The site we want to bind poses two chemical problems at once. It has a strand edge, whose backbone needs hydrogen-bond partners, and beside it a largely nonpolar surface, running onto a helix, that needs side chains of matching shape. Our target is a HotDog ACOT-type domain-containing protein, and we approach it with a 70-residue minibinder.

Here is the target: MYTARMNSPETPDTPPTTPDTPAPVQPAPRSSARMLELVFPKDLNGHGTAFGGFVLSMMDKAASMAAIRHCQGEVVTARMEAVDFHLPIRRGDAIALEAEVIHTGRTSMRVKVDVFRETLATGKQELATSGVFVFVAVDASGRPRPIVRG

And here is our starting binder: GRGPPMRLRFDDEGRIVEVELDIFDPDEPEESRARLREALAQLRELMKSDKPNVREWAAQFADFVEFLLQ

Every structure and outcome you will meet is computed, with nothing measured at the bench.

At the start, the binder's second strand and the following loop pair with the target backbone from Ala78 to Phe85, while its second helix rests against the target helix around Leu56. Mutations are always in the binder, and we compare each design with its parent, the best design so far.

## Design 1: E18D/F24Y

We begin with E18D/F24Y. Binder Glu18 sits near a like charge, target Asp84, and binder Phe24 lies against target Val76, Ala78 and Val136. In the prediction, this variant seems to bind about as strongly as the parent, which we keep. Both new residues make the old contacts, so presumably neither the shorter acid nor the added hydroxyl changes much.

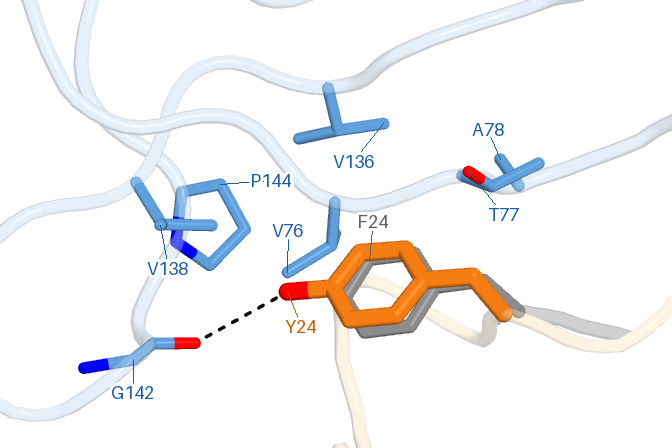
F24Y, with the old side chain gray, the new one orange, and target residues, including Val76, Ala78 and Val136, blue. Here and below, any dashes link polar atoms that lie close in one sampled model; the text goes by what most predictions agree on, which may be fewer bonds.

## Design 2: P4L/K51D/F64W

Binder loop residues Pro4 and Lys51 have no lasting target contact, while Phe64, on the second helix, meets target Ser57, Asp60 and Met80. The likely effect of P4L/K51D/F64W is that predicted binding gets neither stronger nor weaker, so the parent stays. Tryptophan keeps the same neighbours, and binder Glu56 gains contact with target Phe51. Apparently there is room for a larger ring.

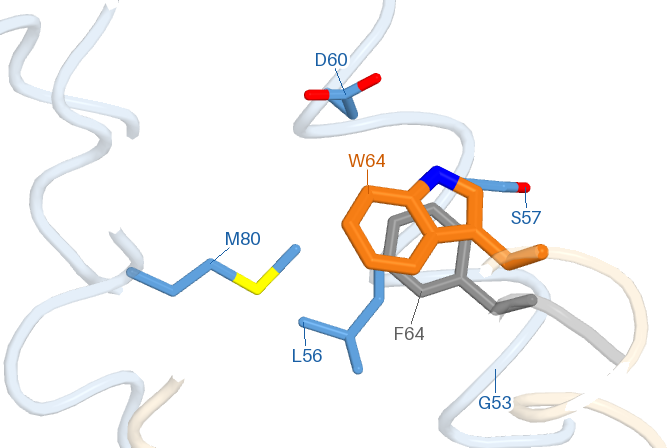
F64W beside target Ser57, Asp60 and Met80.

## Design 3: I23K/F64D

Now I23K/F64D puts charges at binder Phe64 and at Ile23, a loop residue that touches target Ala78 and pairs with its backbone. The variant is predicted to be a worse binder than the parent. It cannot be placed reliably on the target, so we can only infer that charge suits one or both of these packed positions poorly.

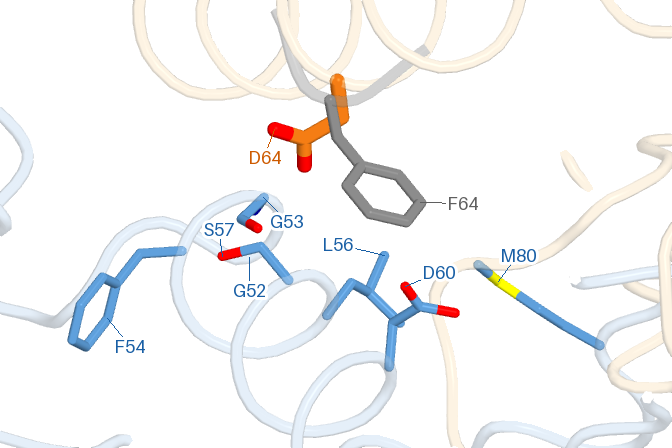
F64D laid onto the parent's pose, near target Ser57, Asp60 and Met80.

## Design 4: V19W/L21F/W57S

On the binder's strand, Val19 touches target Phe85 and Leu21 touches target Met80; on its helix, Trp57 grazes target Gly52 and Leu56. V19W/L21F/W57S, placed in the parent, shifts predicted binding unfavorably. No dependable arrangement emerges. Two bulkier side chains may crowd the paired strands, though losing Trp57 could also matter.

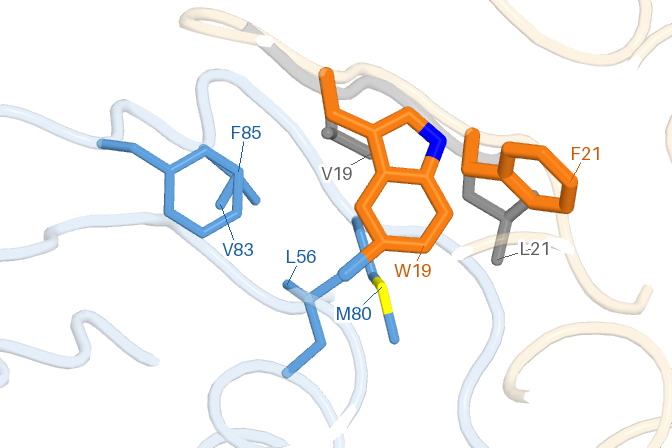
V19W and L21F among target Leu56, Met80, Val83 and Phe85.

## Design 5: Q60V

Q60V shortens a binder helix residue that lies against target Phe51 and Gly53. It seems that the modelled variant binds about as strongly as the parent, which we retain.

Yet the binder moves. Valine meets target Gly52, binder Glu20 forms a salt bridge with target Arg79, and binder Trp57 and Phe61 reach target Phe85 and Met80, respectively. Backbone bonds to target Val83 and Phe85 disappear, so gains and losses may cancel.

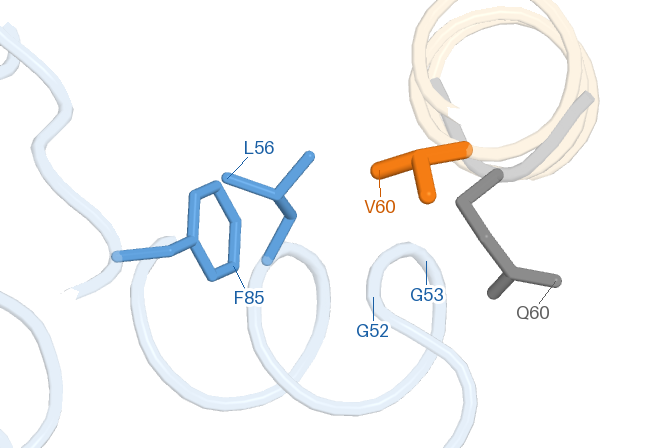
Q60V near target Gly52, Gly53 and Leu56, with the old binder laid onto the new pose.

## Design 6: L21K/F64K

Binder Leu21 and Phe64 both rest on target Met80, and L21K/F64K turns both into lysine. The expected effect is that binding gets weaker. We have no trustworthy structure to inspect, but burying charges around a methionine would plausibly cost them their water without supplying a partner.

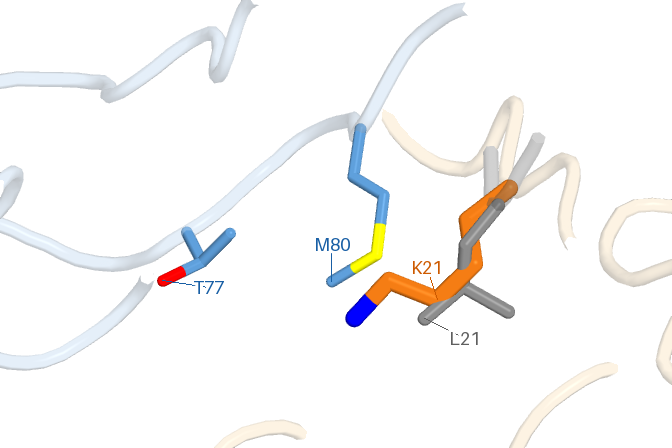
L21K beside target Thr77 and Met80.

## Design 7: E18S

With E18S, we return to the binder glutamate near target Asp84. This variant is predicted to be a better binder than the parent, and we carry it forward. Serine only brushes target Val83, Asp84 and Phe85, while binder Pro26 gains contact with target Val136. Relief of charge repulsion is the likely reason, which fits Design 1, where aspartate kept the charge and brought no evident gain.

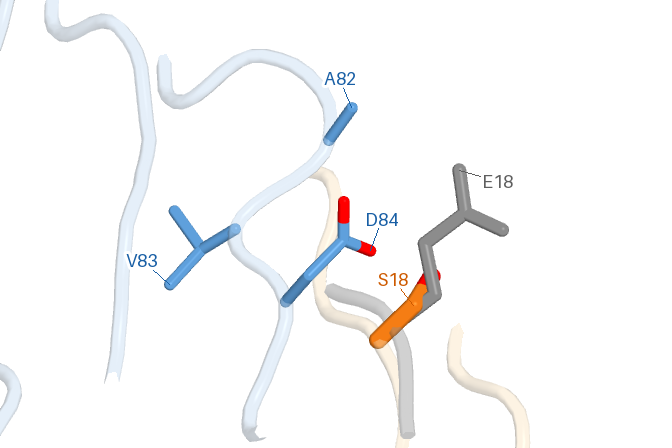
E18S opposite target Ala82, Val83 and Asp84.

## Design 8: V19I/E20I

Binder Val19 now touches target Leu56 and Phe85 and pairs with target Val83; binder Glu20 skims target Met80 and Ala82. Putting V19I/E20I into the parent shifts computed binding unfavorably.

Binder Ile19 pairs with target Ala82 instead, and Ile20 leans on target Arg79. The binder's helix gains contacts, but its Val17 loses the backbone bond to target Phe85. Disturbed strand pairing may outweigh the added packing.

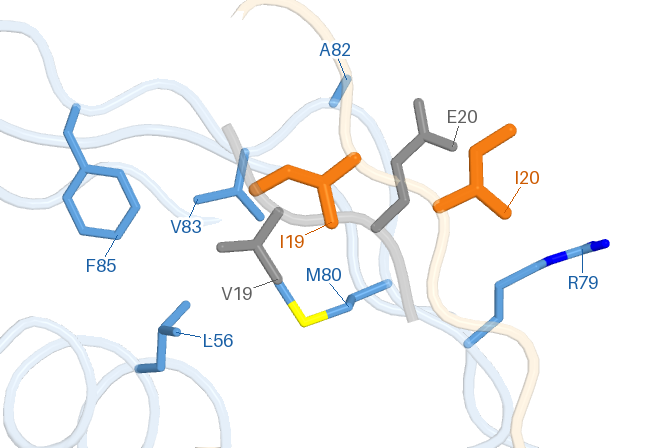
V19I and E20I with target Arg79, Ala82, Val83 and Phe85.

## Design 9: V19L/D22E/F64W

V19L/D22E/F64W changes that same valine, along with binder Asp22, which touches target Arg79, and binder Phe64, over target Ser57, Asp60 and Met80. In the prediction, the variant seems to bind far more strongly, and it becomes the parent.

Binder Leu19 touches target Leu56 and preserves the strand pairing, while Glu22 only grazes target Arg79. Binder Trp64 hydrogen-bonds to target Ser57, as a phenylalanine ring cannot, and it and Ile23 both contact target Met80. Binder Phe24 loses some packing. Remember that F64W brought no gain in Design 2, so the benefit may come from its companions or from how they fit together.

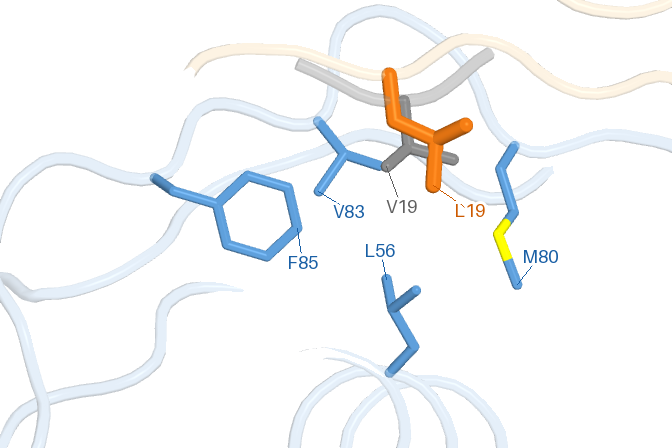
V19L among target Leu56, Met80, Val83 and Phe85.

## Design 10: V17L/L21E

Binder Val17 pairs with the backbone of target Phe85, and binder Leu21 both pairs with and rests on target Met80. The likely effect of V17L/L21E is that modelled binding gets weaker. Those contacts survive, but binder Trp64 loses its bond to target Ser57. A carboxylate beside the methionine may unsettle this cluster, though we cannot separate the two mutations.

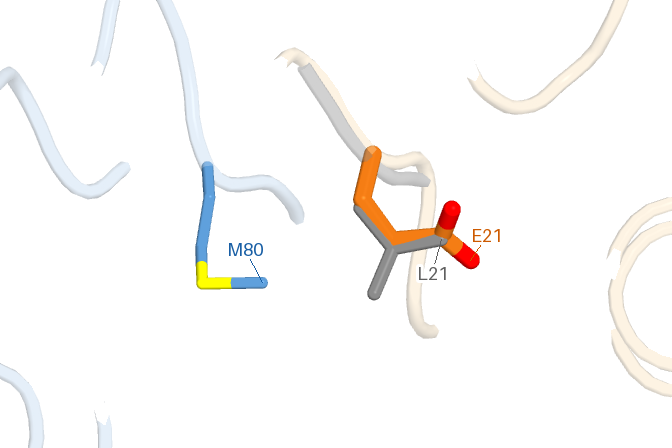
L21E against target Met80.

## Design 11: I23V/F61D

Next, I23V/F61D trims the binder isoleucine touching target Met80 and puts an acid where binder Phe61 covers target Leu56. The variant is predicted to be a far worse binder than the parent, and its placement is uncertain. Trading an aromatic ring for a charge against leucine is a plausible cause, and the smaller valine may contribute.

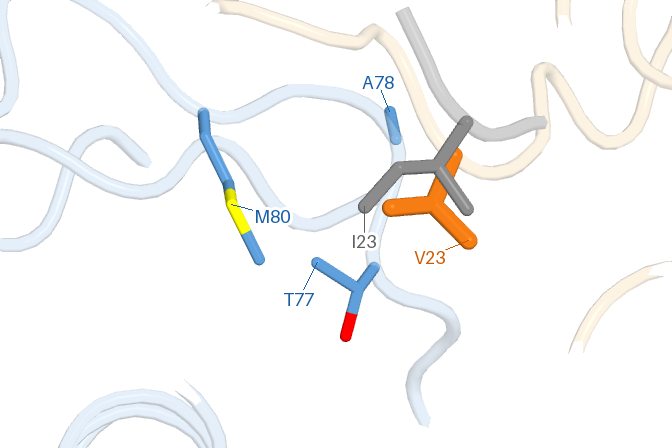
I23V laid onto the parent's pose, beside target Thr77, Ala78 and Met80.

## Design 12: I16Y/E20M/I23W

Binder Ile16 sits against target Phe85, Glu20 lightly touches target Met80 through Ala82, and Ile23 contacts target Met80. I16Y/E20M/I23W, placed in the parent, shifts predicted binding very unfavorably. Without a reliable complex, we can only suspect that large rings at both ends of the strand obstruct pairing.

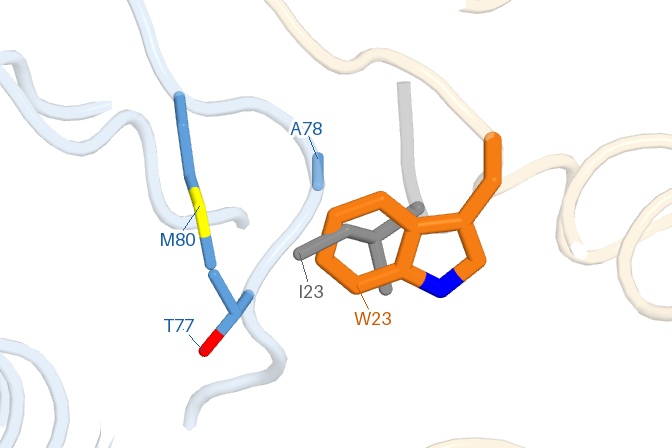
I23W with target Thr77, Ala78 and Met80.

## Design 13: I16L/L19V/E38A

I16L/L19V/E38A alters the binder's contacts with target Phe85 and Leu56, plus a first-helix glutamate with no regular target partner. It seems that the modelled variant binds far less strongly than the parent.

Binder Leu16 still meets target Phe85, but Val19 touches target Val83 instead of Leu56. Binder Ile23 loses target Met80, although Glu22 gains target Arg79. Together with Design 9, this suggests that leucine's reach matters at position 19, though neither design isolates it.

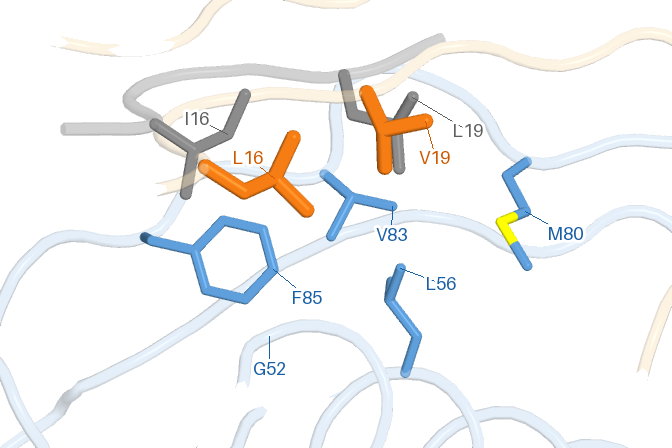
L19V and I16L near target Leu56, Val83 and Phe85.

## Design 14: E20D/F67Q

E20D/F67Q shortens the binder glutamate skimming target Met80 through Ala82, and makes a helix phenylalanine, which has no persistent target contact, polar. The variant is predicted to be a better binder, and becomes our parent.

Binder Asp20 rests against target Glu81 and hydrogen-bonds to the backbone of target Ala82, while binder Gln67 remains unengaged. The new bond is the more visible explanation, but either mutation could contribute.

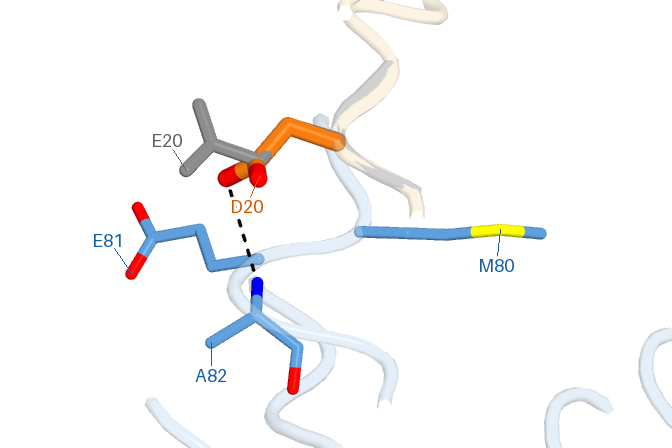
E20D alongside target Met80, Glu81 and Ala82.

## Design 15: L19R/Q60I/W64L

Binder Leu19 touches target Leu56, Gln60 touches target Phe51, and Trp64 engages target Gly53, Ser57 and Met80. The expected effect of L19R/Q60I/W64L is that binding gets much weaker. No convincing placement is found. Arginine probably brings charge into a nonpolar patch, and leucine cannot supply the indole's hydrogen bond.

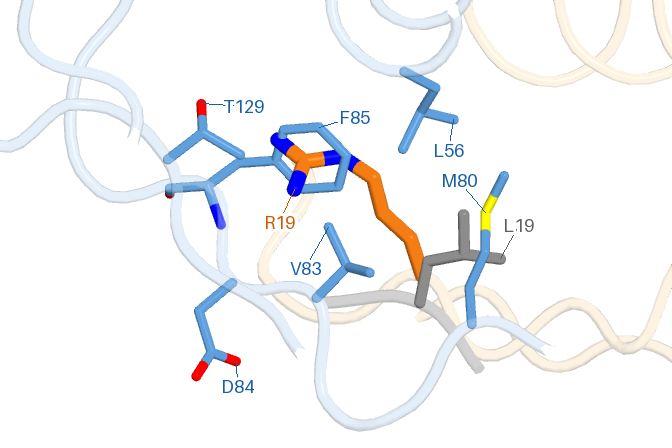
L19R laid onto the parent's pose, among target Leu56, Met80, Val83 and Phe85.

## Design 16: I23Y/W64H

Binder Ile23 and Trp64 share target Met80, and I23Y/W64H enlarges one while shrinking the other. The variant is computed to be a far worse binder than the parent. Tyrosine keeps the backbone bond and contacts target Thr77, Ala78 and Met80, but histidine scarcely reaches target Ser57 and Met80. Extra loop contact apparently cannot replace what the indole provided.

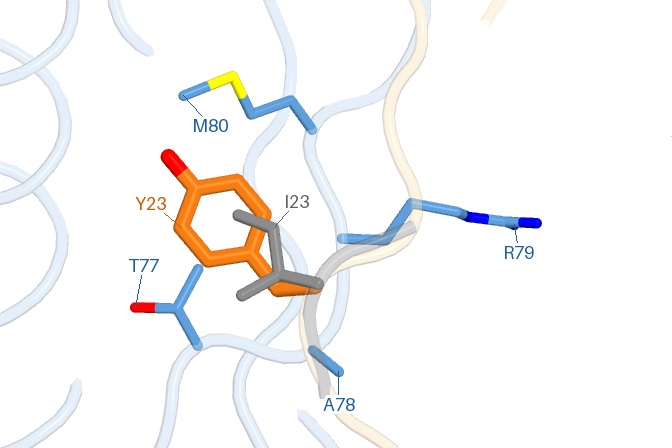
I23Y beside target Thr77, Ala78, Arg79 and Met80.

## Design 17: V17Y/I23S

Binder Val17 and Ile23 pair with target Phe85 and Ala78, and the isoleucine also touches target Met80. Introducing V17Y/I23S into the parent shifts predicted binding very unfavorably.

Both backbone bonds remain, and serine adds a hydrogen bond to the backbone of target Thr77. However, it leaves target Met80, which binder Leu21 now contacts, and binder Trp64 loses target Gly53 and Ser57. Isoleucine may help organize that cluster, though the tyrosine could share responsibility.

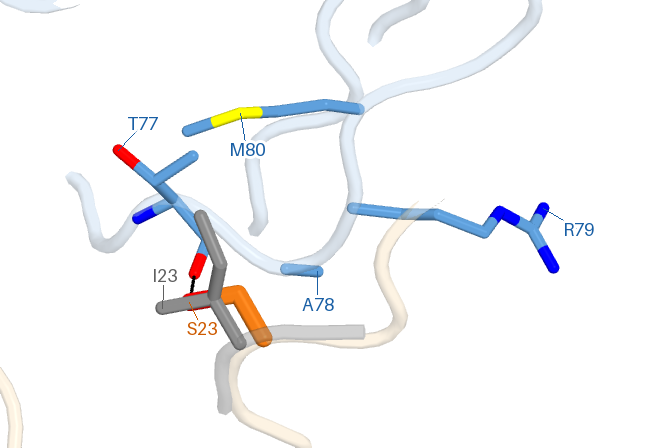
I23S near target Thr77, Ala78 and Met80.

## What the target asks for

Our best binder is Design 14, which carries E18S/V19L/E20D/D22E/F64W/F67Q. Its interface is modelled with confidence, and it is predicted to bind far better than the start.

Here is its sequence: GRGPPMRLRFDDEGRIVSLDLEIFDPDEPEESRARLREALAQLRELMKSDKPNVREWAAQFADWVEQLLQ

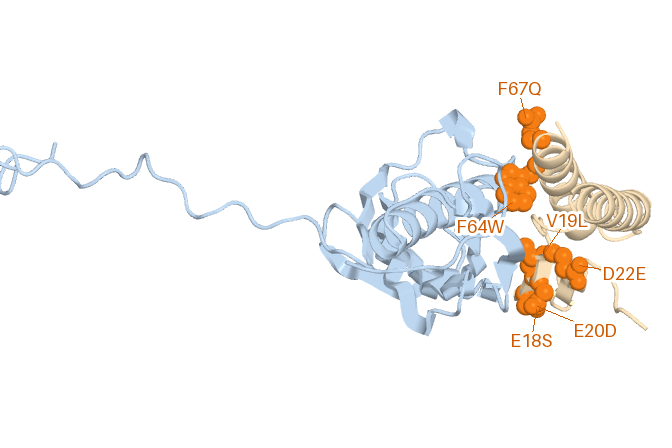
The whole final complex, with the target pale blue, the binder pale orange, and side chains that differ from the start as orange spheres.

So what do the predictions favor? First, a paired backbone, with binder positions 17, 19, 21 and 23 meeting target Phe85, Val83, Met80 and Ala78. Second, well-fitted nonpolar side chains: binder Leu19 and Phe61 on target Leu56, Ile16 on target Phe85, and Ile23 and Trp64 on target Met80, with the indole also bonding to target Ser57. Third, they favor short polar residues along the strand: neutral Ser18 near target Asp84, and probably Asp20, reaching the backbone of target Ala82.

They disfavor an acid at binder position 18, and designs that put charges at 19, 21, 23, 61 or 64, crowd the strand with large rings, or shrink Leu19, Ile23 or Trp64. Most of those warnings come from combined mutations, so hold them loosely for any single position. The broader lesson is that strand pairing can survive while predicted binding falls sharply, so preserve the packing around target Leu56 and Met80 along with it.